Interviewer: The target is a bacterial Rho termination factor N-terminal domain-containing protein, and the starting design is an 89-residue minibinder.

Target sequence: MSHTYEELKKMTVAQLREIAKETDHEAVKGYTQLNKDHLLKAVCAALNVDMHVHHEVIGVDKTKIKQRIRQLRKERDEAGEAKDREKMTAARKEIRKLKKTLRRATV

Starting binder: GYPLGLDLEKARGDWDAVDDAEEELKNYSEDDQRLFFEEFAEVFPLFDAGPTLDVLRANVADPGNYSEEEKERYQRMADILEEIIKRKQ

Computed backbone of the complex, before any changes:
């Protein structure tokens, strides 16, 4: 069972110590001597949990987004040639949304 | 030219360049926005103005991706383009 940073942050020192005890990782070595802030940091490092959630795009698959944008570009251009206003509008809107998501993911 | 540096004659068929320019255009003055859409309407077929207007209106109606200030900017751009379309029909 994986933990998010928000889940770990809500835990008590005792709960974090139990996780550290069960985790065989150098980052939590000496965990019994750590205050909560240091213990939380160590547990996040040991479990590869990102402590900084500054973007809404955690877990974004950039390759999938780029592939979807490529498909939408084809649909947009075909709709433009066919004079299909609704399809062209929809494709242009979705491309813009995905490009925005992609820009957030690359910061 | 206008401050965006986009050559609209060359941008025909490059909707990515046009869409990127329109995203940046919201940060420009009303006069610059008008110059852009006057040239757009002169260079592009009339059909192309329709989807462009639709996208601007969708940005205004977006429930959570734009601030009220940004929505006001897109609304101004939409009003400008709609006025130009009506003139050229």
């Amino acid at each position: 069972m994986s933990h998010t940073y928000e889940e770990l942050k809500k835990m008590t020192v005792a709960q974090l110590r139990e996780i550290a005890k069960e985790t065989d990782h150098e980052a939590v070595k000496g965990y019994t001597q750590l205050n909560k802030d240091h213990l939380l940091k160590a547990v996040c490092a040991a479990l590869n949990v990102d402590m900084h959630v500054h973007h809404e795009v955690i877990g974004v698959d950039k390759t999938k987004i780029k592939q979807r944008i490529r498909q939408l570009r084809k649909e947009r251009d075909e709709a433009g040639e066919a004079k299909d206003r609704e399809k062209m509008t929809a494709a242009r809107k979705e491309i813009r949304k995905l490009k925005k998501t992609l820009r957030r993911a690359t910061v | 030219g206008y401050p965006l540096g986009l050559d609209l004659e060359k941008a025909r068929g490059d909707w990515d360049a046009v869409d990127d320019a329109e995203e940046e255009l919201k940060n420009y003055s009303e006069d610059d926005q008008r110059l852009f859409f006057e040239e757009f309407a002169e260079v592009f077929p009339l059909f192309d103005a329709g989807p462009t207007l639709d996208v601007l209106r969708a940005n205004v109606a977006d429930p959570g991706n734009y601030s009220e200030e940004e929505k006001e900017r897109y609304q101004r751009m939409a009003d400008i383009l709609e006025e130009i379309i009506k003139r050229k029909q």

How does the binder sit?

Designer: Its first and third helices lie against a mostly helical target surface rich in arginine and lysine. On binder helix 1, Trp15 rests against target Arg76, Met88 and Arg92, while Asp16, Asp19, Asp20 and Glu22 form salt bridges. On binder helix 3, Phe47 and Pro51 cover target Arg85 and Met88. All structures and binding changes here are computed predictions, not laboratory measurements.

Interviewer: Start with binder Pro51, against target Arg85 and Met88. Is the binder worse after Pro51→Val?

Designer: No, it is predicted to bind better, and this variant becomes the running best. Valine keeps those contacts and also reaches target Thr89 and Arg92. Elsewhere, binder Asp62 and Glu70 gain salt bridges to target Lys93 and Lys100. The branched side chain probably fills this patch more fully.

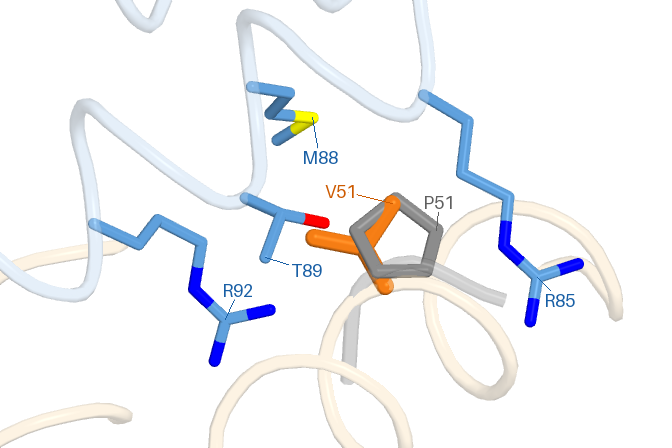
Pro51→Val beside target Arg85, Met88, Thr89 and Arg92, with the old side chain gray, the new one orange and target residues blue. Dashes in these pictures mark polar contacts in a single prediction; the text goes by what most predictions agree on, which may be fewer bonds.

Interviewer: Binder Asp19 pairs with target Arg92 and Arg96, and binder Gly50 makes a backbone hydrogen bond to target Arg85. Can you tell me whether Asp19→Asn/Gly50→Ser weakens binding?

Designer: Yes, the modelled binding is far weaker. Asparagine keeps only a hydrogen bond to target Arg92, and serine hardly reaches target Arg85. Either the lost charge or the lost backbone bond could be responsible.

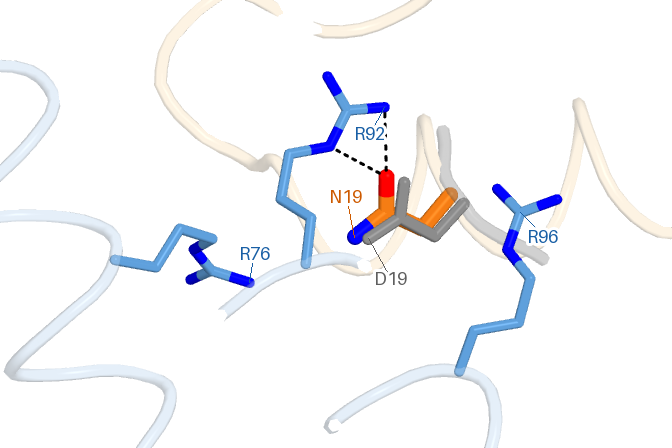
Asp19→Asn with target Arg76, Arg92 and Arg96.

Interviewer: Binder Ala58, on helix 3, touches target Lys93. Could Ala58→Trp give a tighter hold?

Designer: No, a looser hold is predicted. Tryptophan still touches that lysine, but binder Asp62 loses its salt bridge to it. The large ring may disturb the pairing while finding no new partner.

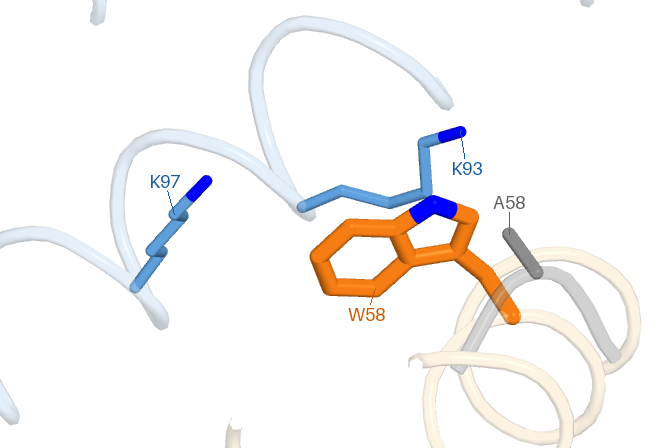
Ala58→Trp beside target Lys93 and Lys97.

Interviewer: Binder Asp16 forms salt bridges with target Arg73, Arg76 and Lys99. My budget covers only variants that improve binding. Does Asp16→Tyr qualify?

Designer: It doesn't; predicted binding falls sharply. Tyrosine lies against target Arg73 and Lys99, but the salt bridges vanish. A neutral ring seems a poor substitute for an acid among these positive charges.

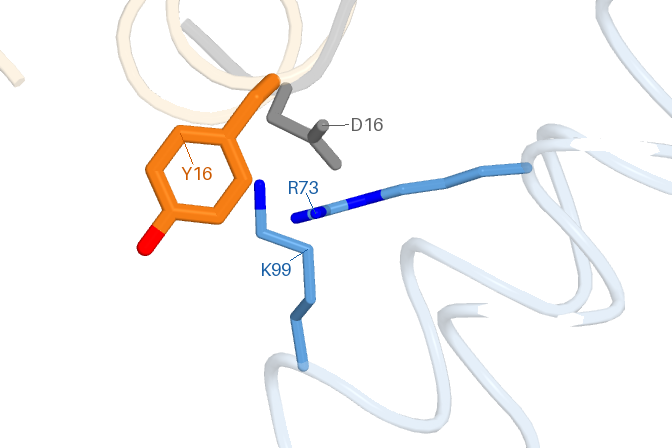
Asp16→Tyr with target Arg73 and Lys99, the old binder laid onto the new pose.

Interviewer: Binder Asp19 pairs with target Arg92 and Arg96, and binder Thr52, on helix 3, hydrogen-bonds to that same Arg92. Is Asp19→Trp/Thr52→Trp worse than the running best?

Designer: Yes, it is predicted to bind far worse. No reliable pose emerges, so contacts cannot explain the result, though bulky rings plausibly fit badly where small polar groups meet arginine.

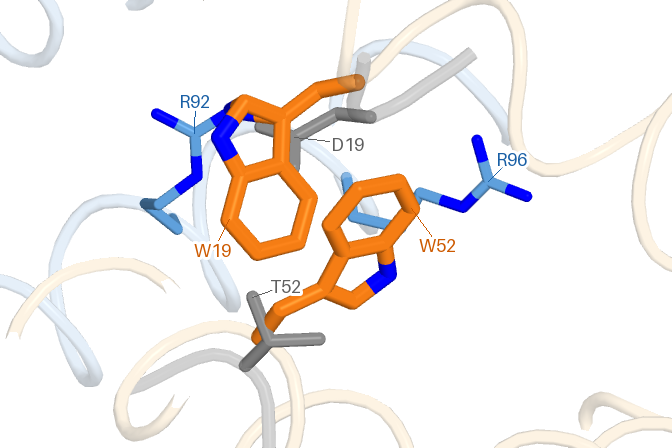
Asp19→Trp/Thr52→Trp with target Arg92 and Arg96.

Interviewer: Binder Val51 sits among target Arg85, Met88, Thr89 and Arg92, while Tyr66, in a binder loop, grazes target Lys100. Might Val51→Ile/Tyr66→His make a weaker binder?

Designer: Yes, much weaker in the prediction. Isoleucine keeps valine's partners and histidine hydrogen-bonds to target Lys100, but binder Phe47 loses touch with target Asp84 and Met88. The larger isoleucine may displace it, although neither mutation is isolated here.

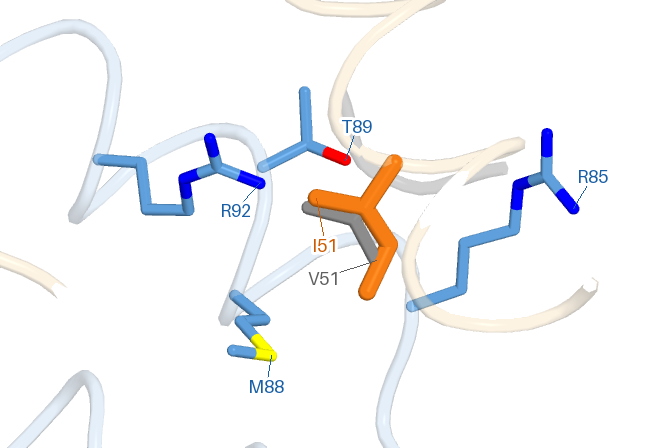
Val51→Ile among target Arg85, Met88, Thr89 and Arg92.

Interviewer: Binder Glu22 forms salt bridges with target Arg92 and Arg96, and the binder's loop residue Asn65 leans on target Lys97. Could Glu22→Val/Asn65→Ser tighten the hold?

Designer: Yes, a tighter hold is predicted, and both mutations join Val51 in the running best. The new valine makes no lasting target contact, while serine stays against target Lys97. Target Arg96 trades its salt bridge with binder Asp19 for a backbone hydrogen bond and pairs with binder Asp20, and binder Val55 meets target Arg92. That rearrangement may explain the gain, but neither mutation can be credited alone.

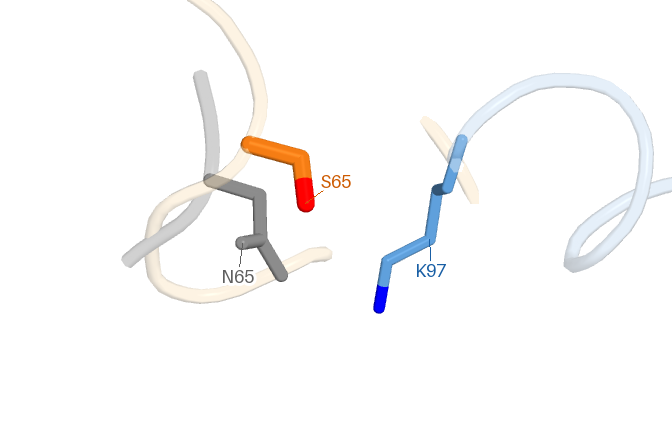
Asn65→Ser beside target Lys97.

Interviewer: Binder Asp16 now pairs with target Arg73 and Arg76, and binder Glu70, on helix 4, with target Lys100. Does Asp16→Gln/Glu70→Asp earn a place in my budget?

Designer: It doesn't; computed binding drops steeply. Glutamine hydrogen-bonds to target Arg73 and touches Lys99, while the shorter aspartate has no steady partner. Both positions lose salt bridges, so either could contribute.

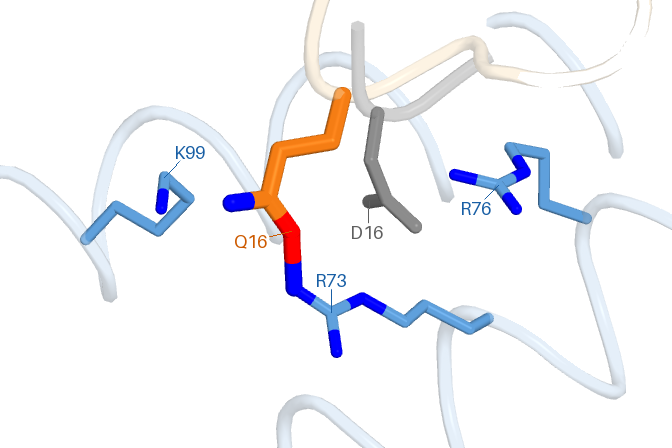
Asp16→Gln with target Arg73, Arg76 and Lys99.

Interviewer: Staying with binder Asp16 and its bridges to target Arg73 and Arg76, is the binder worse after Asp16→Val?

Designer: Yes, it is expected to bind far worse. Valine touches only target Lys99, and binder Asp19 and Glu23 lose bonds to target Arg96. The likely problem is that a hydrocarbon cannot balance the arginines' charge.

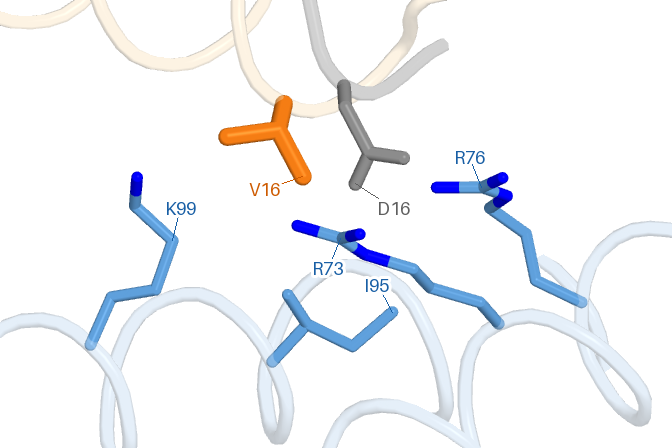
Asp16→Val with target Arg73, Arg76, Ile95 and Lys99.

Interviewer: Binder Gly50 has its backbone hydrogen bond to target Arg85, and binder Thr52 its hydrogen bond to target Arg92. I wonder whether Gly50→Gln/Thr52→Tyr weakens binding.

Designer: Yes, predicted binding is much weaker. The pose is too uncertain to read new contacts from, so crowding along helix 3 is only a guess.

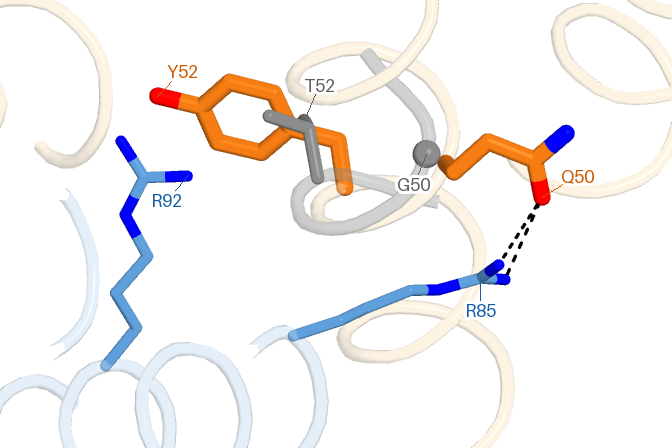
Gly50→Gln/Thr52→Tyr with target Arg85 and Arg92.

Interviewer: Binder Leu35, on helix 2, has no consistent contact with the target. Could Leu35→Glu strengthen the hold?

Designer: No, the modelled hold stays similar, and the mutation is not carried forward. Glutamate finds no target partner either, suggesting that extra negative charge does little this far from the interface.

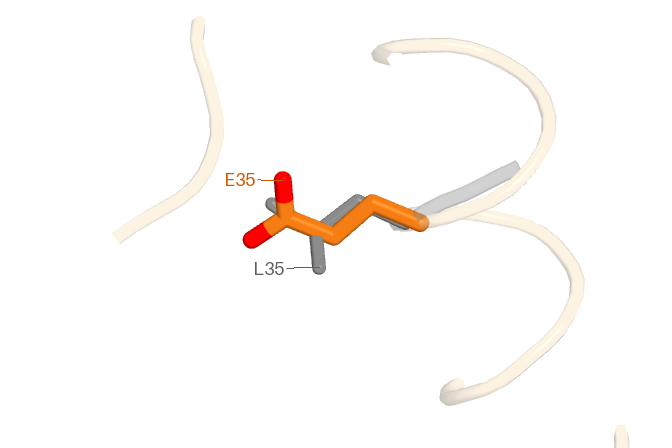
Leu35→Glu, with no target residue close enough to be drawn.

Interviewer: Binder Glu23, on helix 1, forms a salt bridge with target Arg96, which binder Tyr74, on helix 4, only brushes. If I pay only for improvements, does Glu23→Lys/Tyr74→Asp qualify?

Designer: It doesn't; predicted binding goes down. The new aspartate pairs with target Arg96, but binder positions 20 and 23 lose their bridges to it, and the lysine sits near target Arg103. Repulsion and lost pairings probably outweigh the gain.

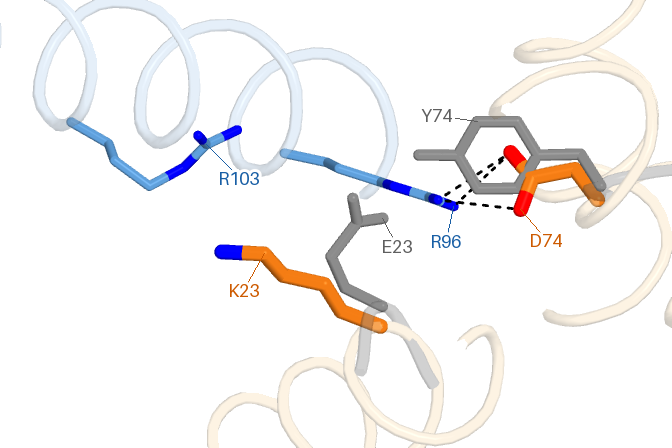
Glu23→Lys/Tyr74→Asp with target Arg96 and Arg103.

Interviewer: Binder Glu23 pairs with target Arg96, and binder Val55, on helix 3, rests on target Thr89 and Arg92. Is Glu23→Trp/Val55→Asp worse than the running best?

Designer: Yes, far worse by prediction. Tryptophan lies against target Arg103, while aspartate touches target Arg92 and pairs with Arg96. Binder Asp19 and Asp20 lose their bonds to that Arg96, and binder Val51 leaves target Thr89. Again, a new salt bridge seems to come at the expense of existing contacts.

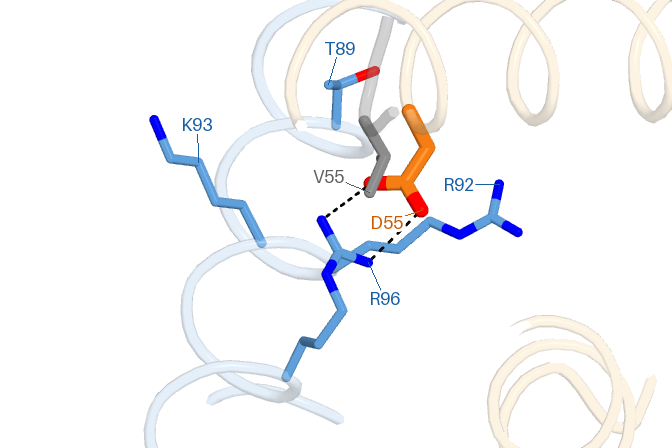
Val55→Asp with target Thr89, Arg92, Lys93 and Arg96.

Interviewer: Binder Ser65 sits against target Lys97. Would you say Ser65→Asp makes a weaker binder?

Designer: Yes, weaker as modelled. Aspartate merely skims target Lys100 and Arg104, and binder Asp62 loses its packing against target Lys93 and Lys97, along with its bridge to the latter. Another acid so near Asp62 may unsettle how the loop sits.

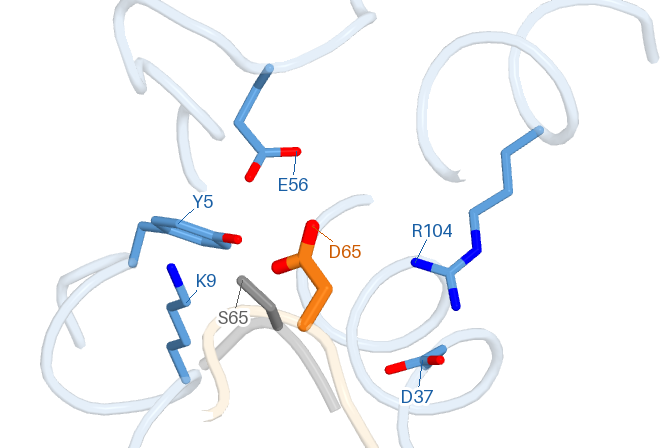
Ser65→Asp with target Tyr5, Lys9, Asp37, Glu56 and Arg104, the old binder laid onto the new pose.

Interviewer: Binder Trp15 lies across target Arg76, Met88 and Arg92. Could Trp15→Glu grip more tightly?

Designer: No, the predicted grip is far looser. Glutamate touches target Arg76 and forms a salt bridge with Arg92, but the contact with target Met88 disappears. Charge apparently cannot replace a broad ring covering methionine and the arginine side chains.

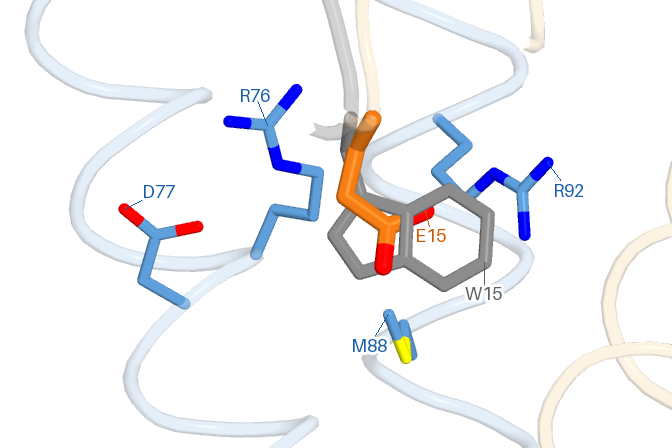
Trp15→Glu with target Arg76, Asp77, Met88 and Arg92.

Interviewer: Return to binder Asp16, paired with target Arg73 and Arg76. With Val22 and Ser65 now in the binder, is Asp16→Tyr worth funding?

Designer: It isn't; computed binding again falls a long way. This time there is no dependable pose to inspect, though the missing charge remains a reasonable suspect.

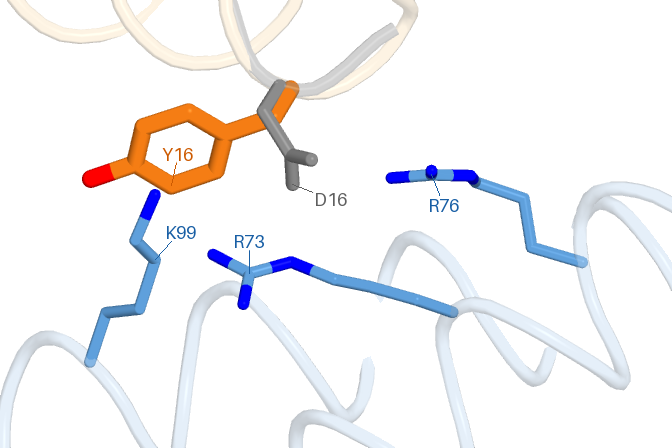
Asp16→Tyr with target Arg73, Arg76 and Lys99, the variant laid onto the earlier design's pose.

Interviewer: Binder Asp19 bonds to target Arg92 and Arg96, and binder Val51 nestles among target Arg85, Met88, Thr89 and Arg92. Is binding worse after Asp19→Glu/Val51→Ala?

Designer: Yes, it is predicted to be much worse. Glutamate keeps aspartate's bonds and adds a bridge to target Arg76, but alanine scarcely reaches valine's partners, and binder Asp62 lets go of target Lys93. An underfilled patch at binder position 51 is plausible, though the longer acid may share the blame.

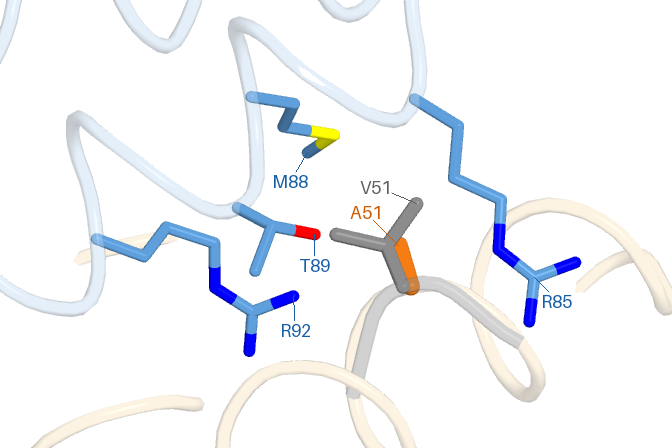
Val51→Ala among target Arg85, Met88, Thr89 and Arg92.

Interviewer: Can you tell me whether Asp16→Gln alone, replacing the binder's acid at target Arg73 and Arg76, weakens binding?

Designer: Yes, modelled binding is far weaker, even with binder Glu70 intact. Glutamine again hydrogen-bonds to target Arg73 and touches Lys99. Since aromatic, aliphatic and polar replacements all fare badly, the negative charge is probably what matters.

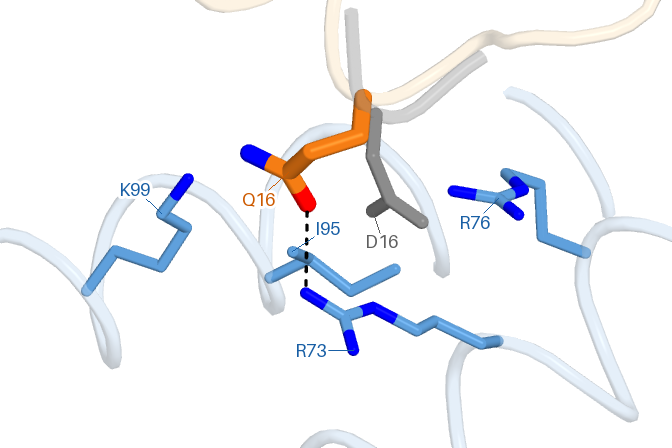
Asp16→Gln with target Arg73, Arg76, Ile95 and Lys99.

Interviewer: Binder Val55 contacts target Thr89 and Arg92, and binder Tyr66 now rests on target Lys100. Could Val55→Thr/Tyr66→Glu give a firmer hold?

Designer: No, a looser hold is expected. Threonine retains only target Arg92, while glutamate pairs with target Arg96 and Lys100. That Arg96 loses its bonds to binder Asp19 and Asp20 and ends up near the binder's positive Lys26. Disrupting its partnerships may cost more than the new bridges return.

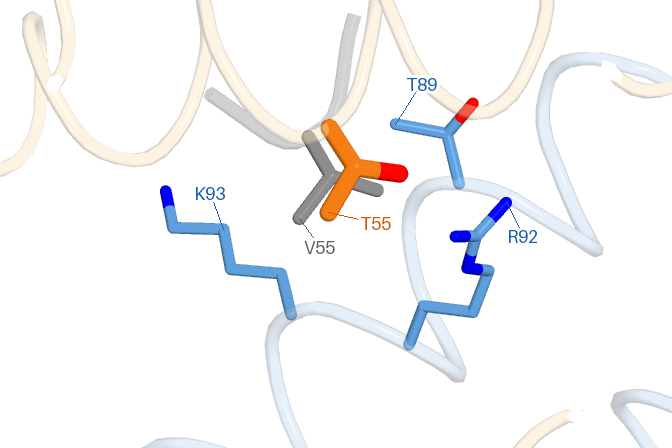
Val55→Thr with target Thr89, Arg92 and Lys93.

Interviewer: Which design comes out best overall?

Designer: The one carrying Glu22→Val/Pro51→Val/Asn65→Ser. It is predicted to bind far better than the start, and its interface is modelled with confidence.

Final binder: GYPLGLDLEKARGDWDAVDDAVEELKNYSEDDQRLFFEEFAEVFPLFDAGVTLDVLRANVADPGSYSEEEKERYQRMADILEEIIKRKQ

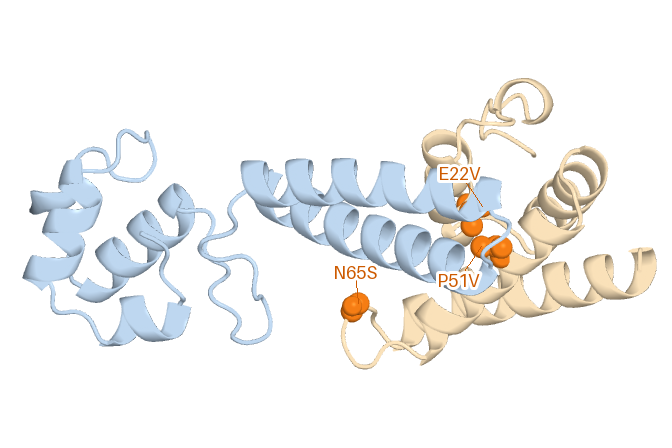
The whole final complex, with the target pale blue, the binder pale orange and the side chains that differ from the start as orange spheres.

Interviewer: What does this target want from a binder?

Designer: The predictions favor a snug hydrophobic patch with well-placed acids around it. Binder Trp15, Phe47 and Val51 cover target Met88 and neighbouring arginines, with binder Val55 alongside. Position 15 appears to need a broad ring. At 51, valine beats proline, while isoleucine and alanine both fare badly, each with another mutation present.

Among the binder's acids, the clearest case is Asp16, facing target Arg73 and Arg76. Binder Asp19, Asp20 and Glu23 between them engage target Arg92, Arg96 and Lys99, while binder Asp62 and Glu70 meet target Lys93, Lys97 and Lys100. The predictions also favor keeping the binder's Gly50, Thr52 and Ala58 small and Ser65 uncharged, though the evidence for 50 and 52 comes only from paired mutations.

They disfavor neutralizing binder Asp16, adding bulk along helix 3, and variants whose new acids compete for target Arg96. Even on this positive surface, placement seems to matter more than total charge: the best design has one acid fewer than the start.